Engineer: Which surface does this 73-residue minibinder cover? Its target is a zinc finger DksA/TraR C4-type domain-containing protein from Micrococcales.

Target: MRTRLVADLQSARDLEEKIRLEIAAGIESRRGSSNDEVDDPEGSNTAFEGAQSRAMLDQTSRHAQEISIALVRLDEGTYGTCSSCGGGIATGRLEARPSTEHCISCAA

Starting binder: LSPKTMRGVKEAKKEHLKEYKEETKNASKKQKIVVAKEFKQDYSFHLIEKVGLTPHQALYYAERFLKEIISNL

Backbone model:
């Protein structure tokens, strides 16, 4: 489990960097342009695209933090135990989401 | 999107739905909604990292993924 969590943390950090680079590239390409489109269902609205990218960056950063916490829980001996109720987290749930802190009942 | 990229989107959707159904086969409706939101996030990350979508595009398909699951509950 630790090897997978370390790999997942690296993947999340790589994804954060990729998103930051895309945000920076979008800003550069739109700077100084007179093409002000407010509504475009195809997603060429630059303000809307910026908000979506920042939301995704926030989600990715929170995910990386969850993985870091899971590694700490491995060291403490509390990994696989629901932080809300103290019950065991189902094996299939941990295999799908190694960083989860909650059993399916408490997550609901 | 290119035909190759759309194949990647569709294949990733199929894989994530398969895993979702397995995890939730004995779950209540409330539990199915929670897990669906977790799989939506996983799918969006995969679309950016492995399929090459922009964050905007990934969120578009991930929202449709979640809505499709919710509509079938």
């Amino acid at each position: 489990m630790r090897t997978r969590l370390v790999a997942d943390l690296q993947s999340a950090r790589d994804l954060e960097e990729k998103i930051r680079l895309e945000i920076a590239a979008g800003i550069e390409s739109r700077r100084g342009s007179s093409n002000d489109e407010v509504d475009d269902p195809e997603g060429s609205n630059t303000a809307f695209e910026g908000a979506q990218s920042r939301a995704m960056l926030d989600q990715t950063s929170r995910h990386a933090q969850e993985i870091s916490i899971a590694l700490v829980r491995l060291d403490e001996g509390t990994y696989g135990t629901c932080s809300s109720c103290g019950g065991g987290i189902a094996t299939g749930r941990l295999e799908a989401r190694p960083s989860t802190e909650h059993c399916i009942s408490c997550a609901a | 999107l290119s035909p190759k990229t759309m194949r990647g989107v569709k294949e990733a959707k199929k894989e994530h739905l398969k895993e979702y159904k397995e995890e939730t086969k004995n779950a209540s409706k409330k539990q199915k909604i929670v897990v669906a939101k977790e799989f939506k996030q996983d799918y969006s990350f995969h679309l950016i990292e492995k399929v090459g979508l922009t964050p905007h595009q990934a969120l578009y398909y991930a929202e449709r993924f979640l809505k499709e699951i919710i509509s079938n509950l």

Analyst: It spans two patches on the target. One is helical and includes Leu15, Ile19, Glu22, Met56 and His63. The other holds the positively charged Arg93 and Arg97, along with Ile104 and Ala108. The binder's second helix reaches across both, flanked by its first and third helices. Every structure and outcome here is computed, with no affinity measured.

Engineer: What happens with Q31K and E49G, both in the second helix?

Analyst: Predicted affinity is lower than for the start. Binder Gln31 originally rests against target Ile104 and Ala108, and binder Glu49 against target Leu15. The variant cannot be placed reliably, so its contacts are unknown, and neither replacement can be blamed alone.

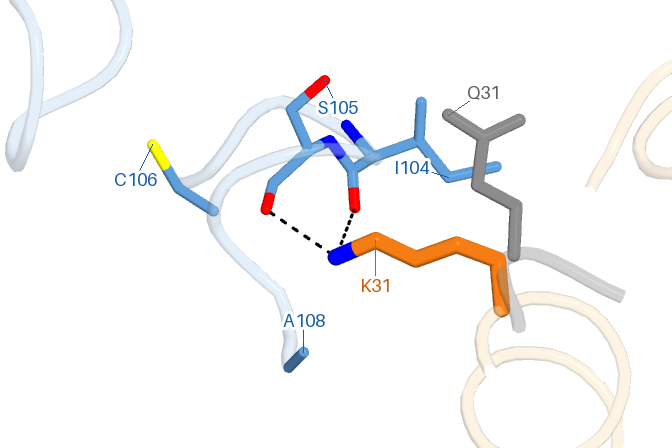
Q31K is shown with the old side chain gray, the new one orange, and target Ile104, Ser105, Cys106 and Ala108 blue. In every panel, a dashed line is a polar contact in that particular model; the discussion ignores those that don't recur across predictions.

Engineer: And K30R with F45N, in the same helix?

Analyst: That is a poorer predicted binder, with no trustworthy pose. In the start, binder Lys30 touches target Ala108, while binder Phe45 lies against target Leu15, Met56, Gln59, Thr60 and His63. Small, polar asparagine probably cannot fill in for the ring, though the pair leaves that unproven.

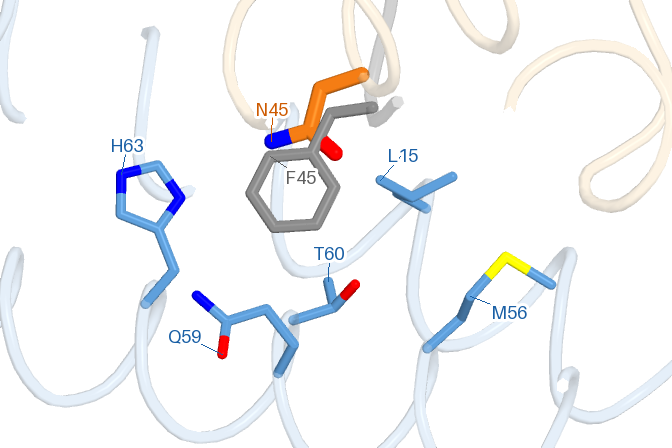
F45N is shown with target Leu15, Met56, Gln59, Thr60 and His63.

Engineer: How about E38W with P55N?

Analyst: It comes out far behind in the prediction. The binder gives up Glu38, which forms salt bridges from the second helix to target Arg93 and Arg97, and Pro55, which sets the third helix against target Ile19, Glu22, Ser53 and Met56. Either loss could matter, and no dependable pose emerges to separate them.

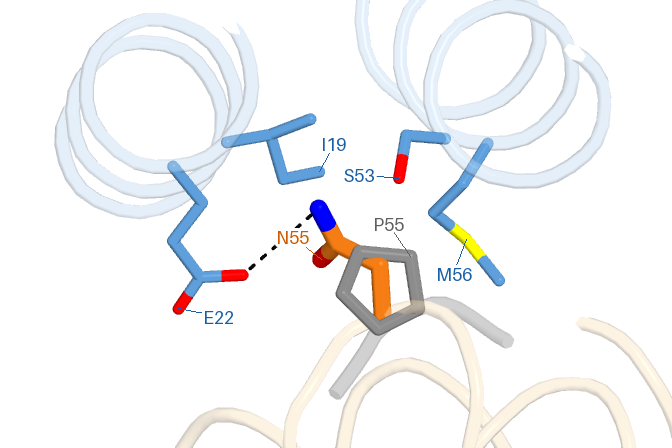
P55N appears beside target Ile19, Glu22, Ser53 and Met56.

Engineer: What does E49Q do alone?

Analyst: Predicted affinity is essentially unchanged. Glutamine touches target Leu15 as glutamate does, suggesting that this contact needs no charge. Some contacts with target Arg97 disappear elsewhere, at no evident cost.

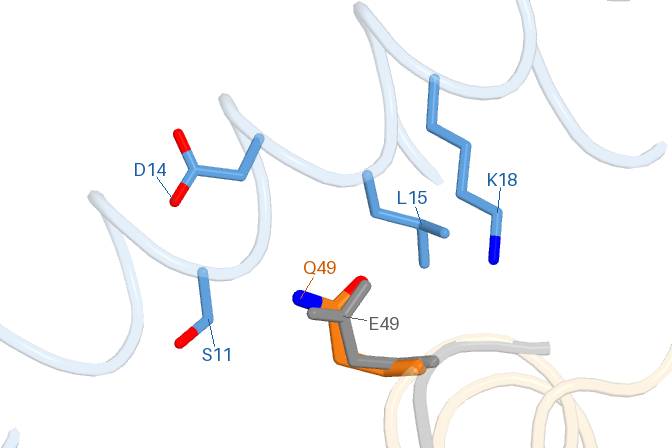
E49Q is drawn with target Ser11, Asp14, Leu15 and Lys18.

Engineer: And E49V together with P55D?

Analyst: The prediction puts it about level with the start. Binder Val49 meets target Ser11 instead of Leu15. Binder Asp55 keeps target Met56 and hydrogen-bonds to Ser53, but loses Ile19 and brings negative charge near Glu22. Gains and losses may cancel.

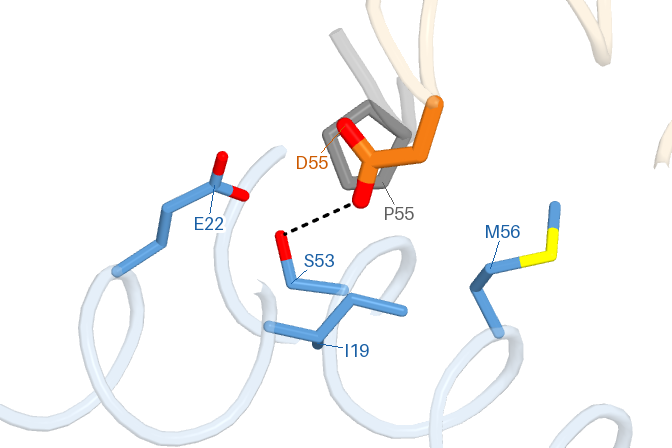
P55D is shown among target Ile19, Glu22, Ser53 and Met56.

Engineer: What about E38Q?

Analyst: Predicted affinity is lower. Glutamine is about the size of glutamate but cannot form its salt bridges to target Arg93 and Arg97. The new pose is too uncertain to read, yet this single replacement suggests that the charge matters.

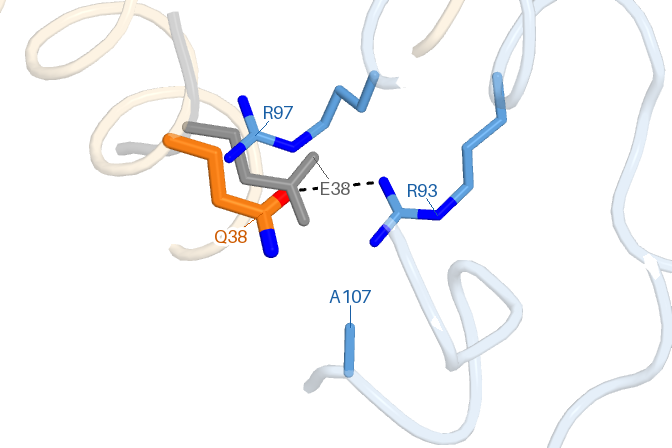
E38Q appears with target Arg93, Arg97 and Ala107.

Engineer: How does P55V fare?

Analyst: It is a far better predicted binder and becomes the running best. Valine keeps proline's contacts with target Ile19, Glu22 and Met56 and adds a backbone hydrogen bond to Glu22. Proline has no amide hydrogen to donate, so valine plausibly helps by supplying one while remaining compact.

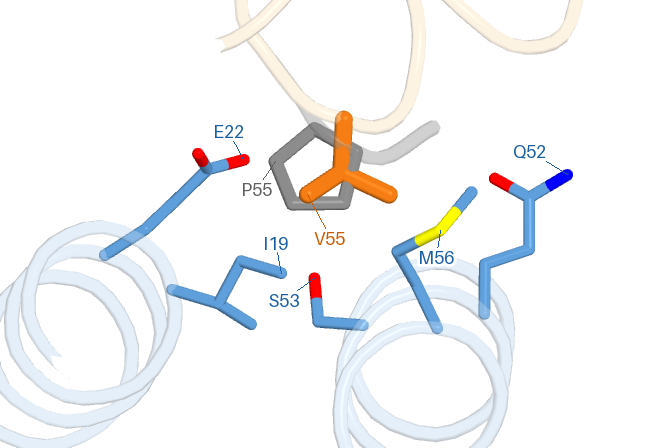
P55V is drawn with target Ile19, Glu22, Gln52, Ser53 and Met56.

Engineer: With P55V carried forward, what do I48Y and T54H do?

Analyst: Predicted affinity is much lower. In the second helix, binder Tyr48 keeps isoleucine's contacts with target Leu15, Lys18 and Met56, reaches Ile19 and hydrogen-bonds to Glu22. In the binder's loop, Thr54 grazes that glutamate, whereas His54 has no steady partner. Binder Val55 loses target Ile19 and its backbone bond to Glu22, so tyrosine may be competing for the same site.

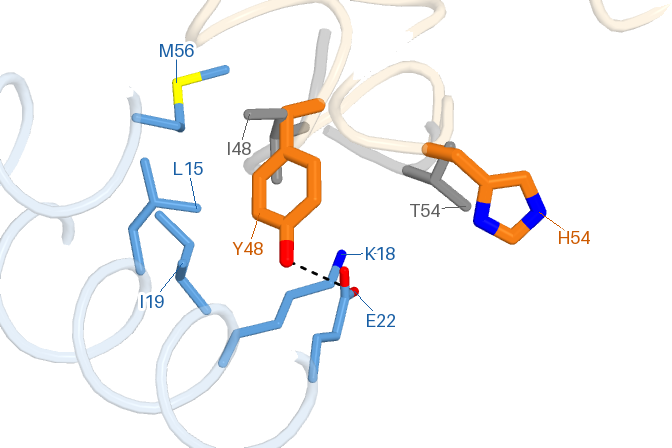
I48Y and T54H are shown with target Leu15, Lys18, Ile19, Glu22 and Met56.

Engineer: And E38D with Q41M, both in the second helix?

Analyst: This variant falls far behind the running best in the prediction. Binder Asp38 holds target Arg97 but loses the bridge to Arg93, perhaps because it is shorter. Binder Met41 lies against target Gln59 and His63, where glutamine only brushes Gln59. Other contacts also slip, and either replacement could be responsible.

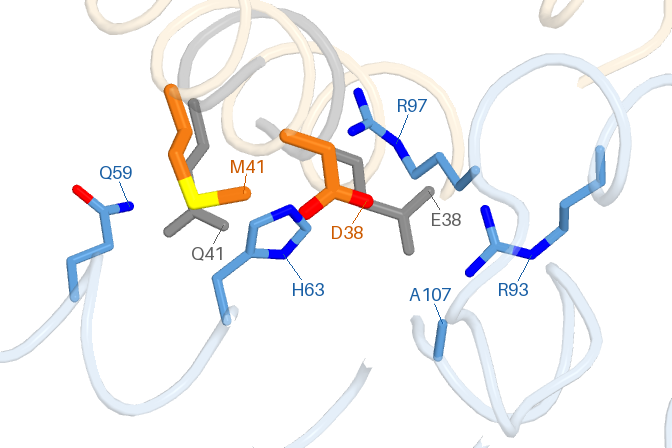
E38D and Q41M appear with target Gln59, His63, Arg93 and Arg97.

Engineer: What about E19V, in the first helix?

Analyst: Predicted affinity stays about the same, so the running best stands. Valine reaches target Ala96, where glutamate has no lasting contact, but that small nonpolar touch apparently adds little.

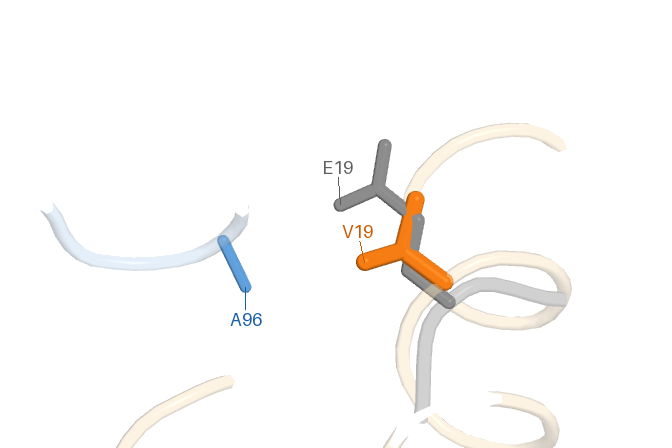
E19V is shown beside target Ala96.

Engineer: What does F39R do in the second helix?

Analyst: Predicted affinity is higher, and the replacement joins the running best. Binder Phe39 leans on target Arg97, while arginine hydrogen-bonds to the backbone of target Ala96. Target Arg97 also gains a hydrogen bond from binder Gln41 and loses its bridge to binder Glu38. The new bonds seem to outweigh both that loss and the closeness of two positive charges.

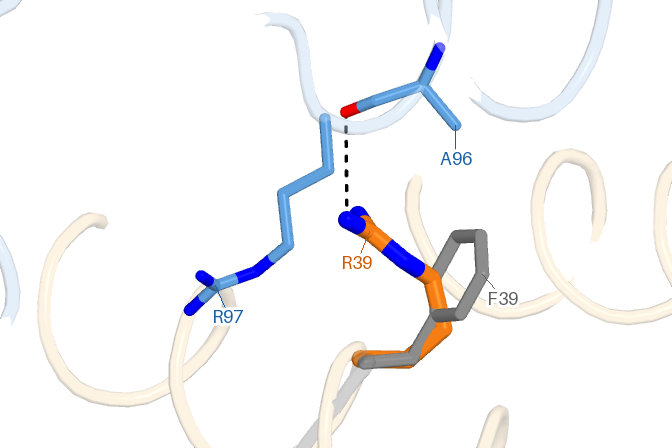
F39R is drawn with target Ala96 and Arg97.

Engineer: On that background, how do E23A and V55S fare?

Analyst: They roughly tie with it in the prediction and are not kept. Alanine removes the first helix's salt bridge to target Arg93. Binder Ser55 retains the backbone bond to target Glu22 and adds hydrogen bonds to Glu22 and Ser53. A small polar residue thus seems tolerable, although the replacements could offset each other.

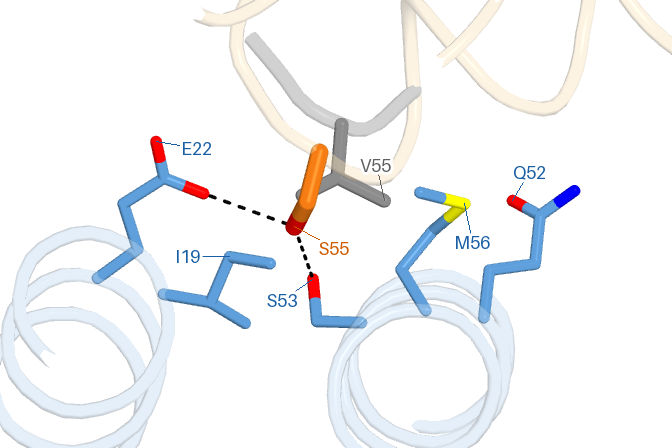
V55S appears among target Ile19, Glu22, Gln52, Ser53 and Met56.

Engineer: And D42M with H56S?

Analyst: The pair comes out ahead in the prediction, and both are carried forward. In the binder's second helix, position 42 trades a salt bridge with target Arg97 for contact with His63. In the third, Ser56 hydrogen-bonds to target Gln52 just as histidine does. Binder Glu38 regains target Arg97, and binder Gln41 switches to target Gln59. That rearrangement may help, but neither replacement is isolated.

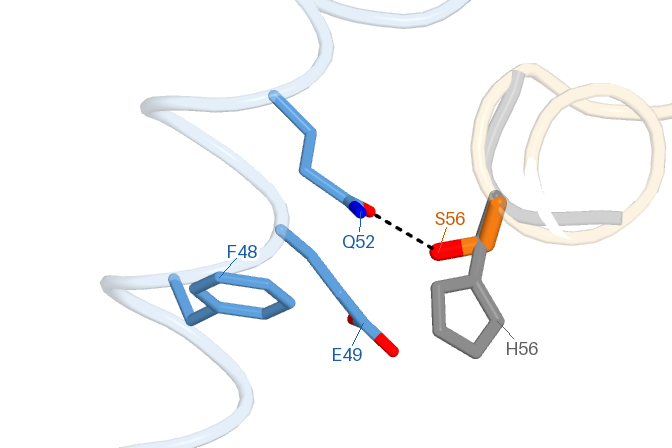
H56S is shown with target Phe48, Glu49 and Gln52.

Engineer: What happens with E38S and E49Y?

Analyst: The result is a far poorer predicted binder. Binder Ser38 offers a hydrogen bond to target Arg97 in place of bridges to both arginines. Binder Tyr49 replaces a like-charge approach to target Asp14 with a hydrogen bond, also touching Ser11 and Leu15. That looks favorable, making the lost bridges the likelier cause, consistent with E38Q.

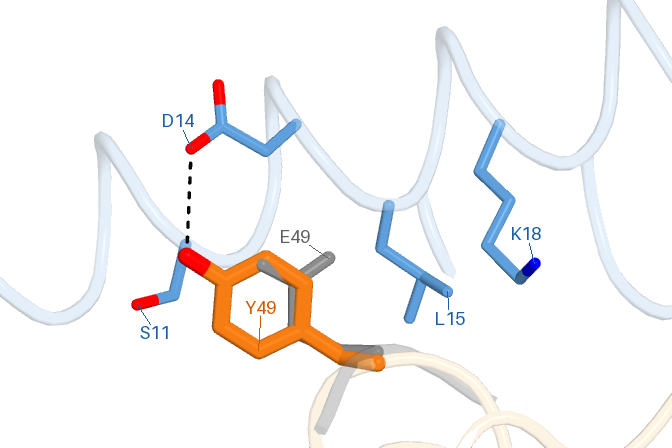
E49Y is drawn with target Ser11, Asp14, Leu15 and Lys18.

Engineer: How about V55L?

Analyst: Predicted affinity is lower. Leucine still touches target Ile19, Glu22 and Ser53, but loses Gln52, Met56 and the backbone bond to Glu22. Several polar contacts elsewhere go too, as though the longer side chain shifts the binder.

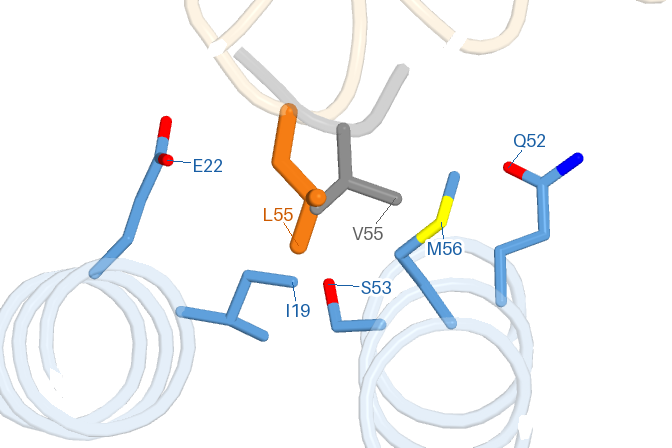
V55L appears with target Ile19, Glu22, Gln52, Ser53 and Met56.

Engineer: And E19V combined with E49G?

Analyst: This is a better predicted binder and becomes the running best. Binder Val19 settles against target Ala96, which glutamate only skims. Binder Gly49 hardly meets target Leu15 and Lys18, but removes the negative charge near Asp14. Binder Ser56 loses its bond to target Gln52. Relief of repulsion may contribute, but credit is uncertain: on earlier backgrounds, E19V and E49Q each change little, and E49G with Q31K falls behind.

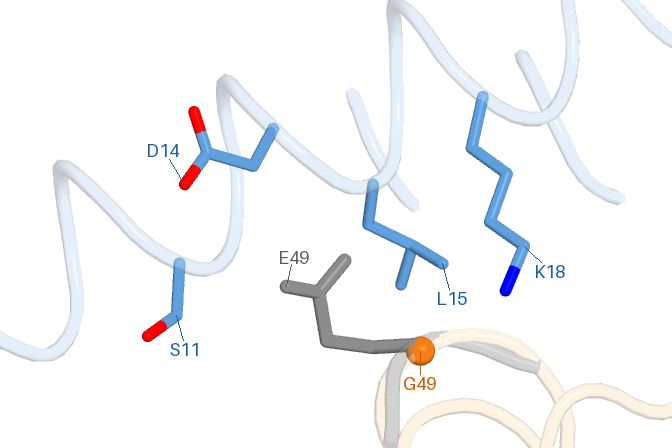
E49G is shown with target Ser11, Asp14, Leu15 and Lys18.

Engineer: Which variant ranks highest overall?

Analyst: That one, carrying E19V, F39R, D42M, E49G, P55V and H56S. It comes out far ahead of the start in the prediction, with a confidently modelled interface.

Final binder: LSPKTMRGVKEAKKEHLKVYKEETKNASKKQKIVVAKERKQMYSFHLIGKVGLTVSQALYYAERFLKEIISNL

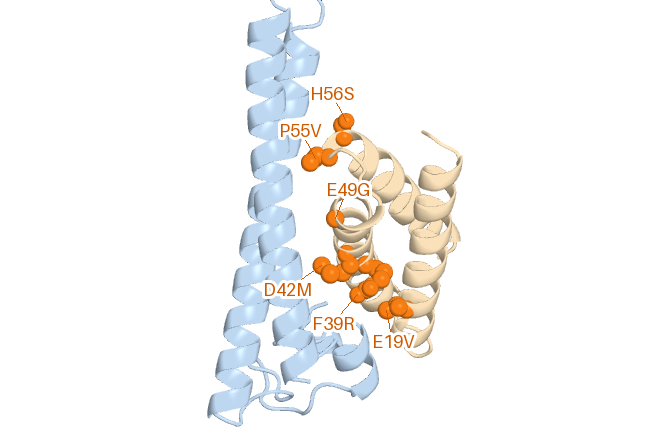
The whole final complex shows the target in pale blue, the binder in pale orange, and side chains that differ from the start as orange spheres.

Engineer: So what does this target want from a binder?

Analyst: On the helical patch, the predictions favor nonpolar cover around target Leu15 and Met56, supplied by binder Phe45, Ile48, Val55 and Leu59, with binder Met42 against target His63. Binder position 55 does best with a compact residue whose backbone can bond to target Glu22. Valine has the clearest support, and serine may serve.

On the other patch, they favor glutamate at binder position 38, facing the target arginines, although only its bridge to Arg93 persists in the final model. Binder Glu23 bridges to the same arginine. Binder Arg39 bonds to the backbone of target Ala96, binder Val19 touches that alanine, and binder Val34 and Val35 cover target Ala107, Ala108 and Ile104.

The predictions disfavor proline or leucine at binder position 55 and losing the charge at 38. Paired replacements also caution, less firmly, against shortening binder Glu38, removing the ring at 45, enlarging 48 to tyrosine or keeping an acid at 49. Extra contacts alone do not ensure higher predicted affinity, particularly when existing ones are lost.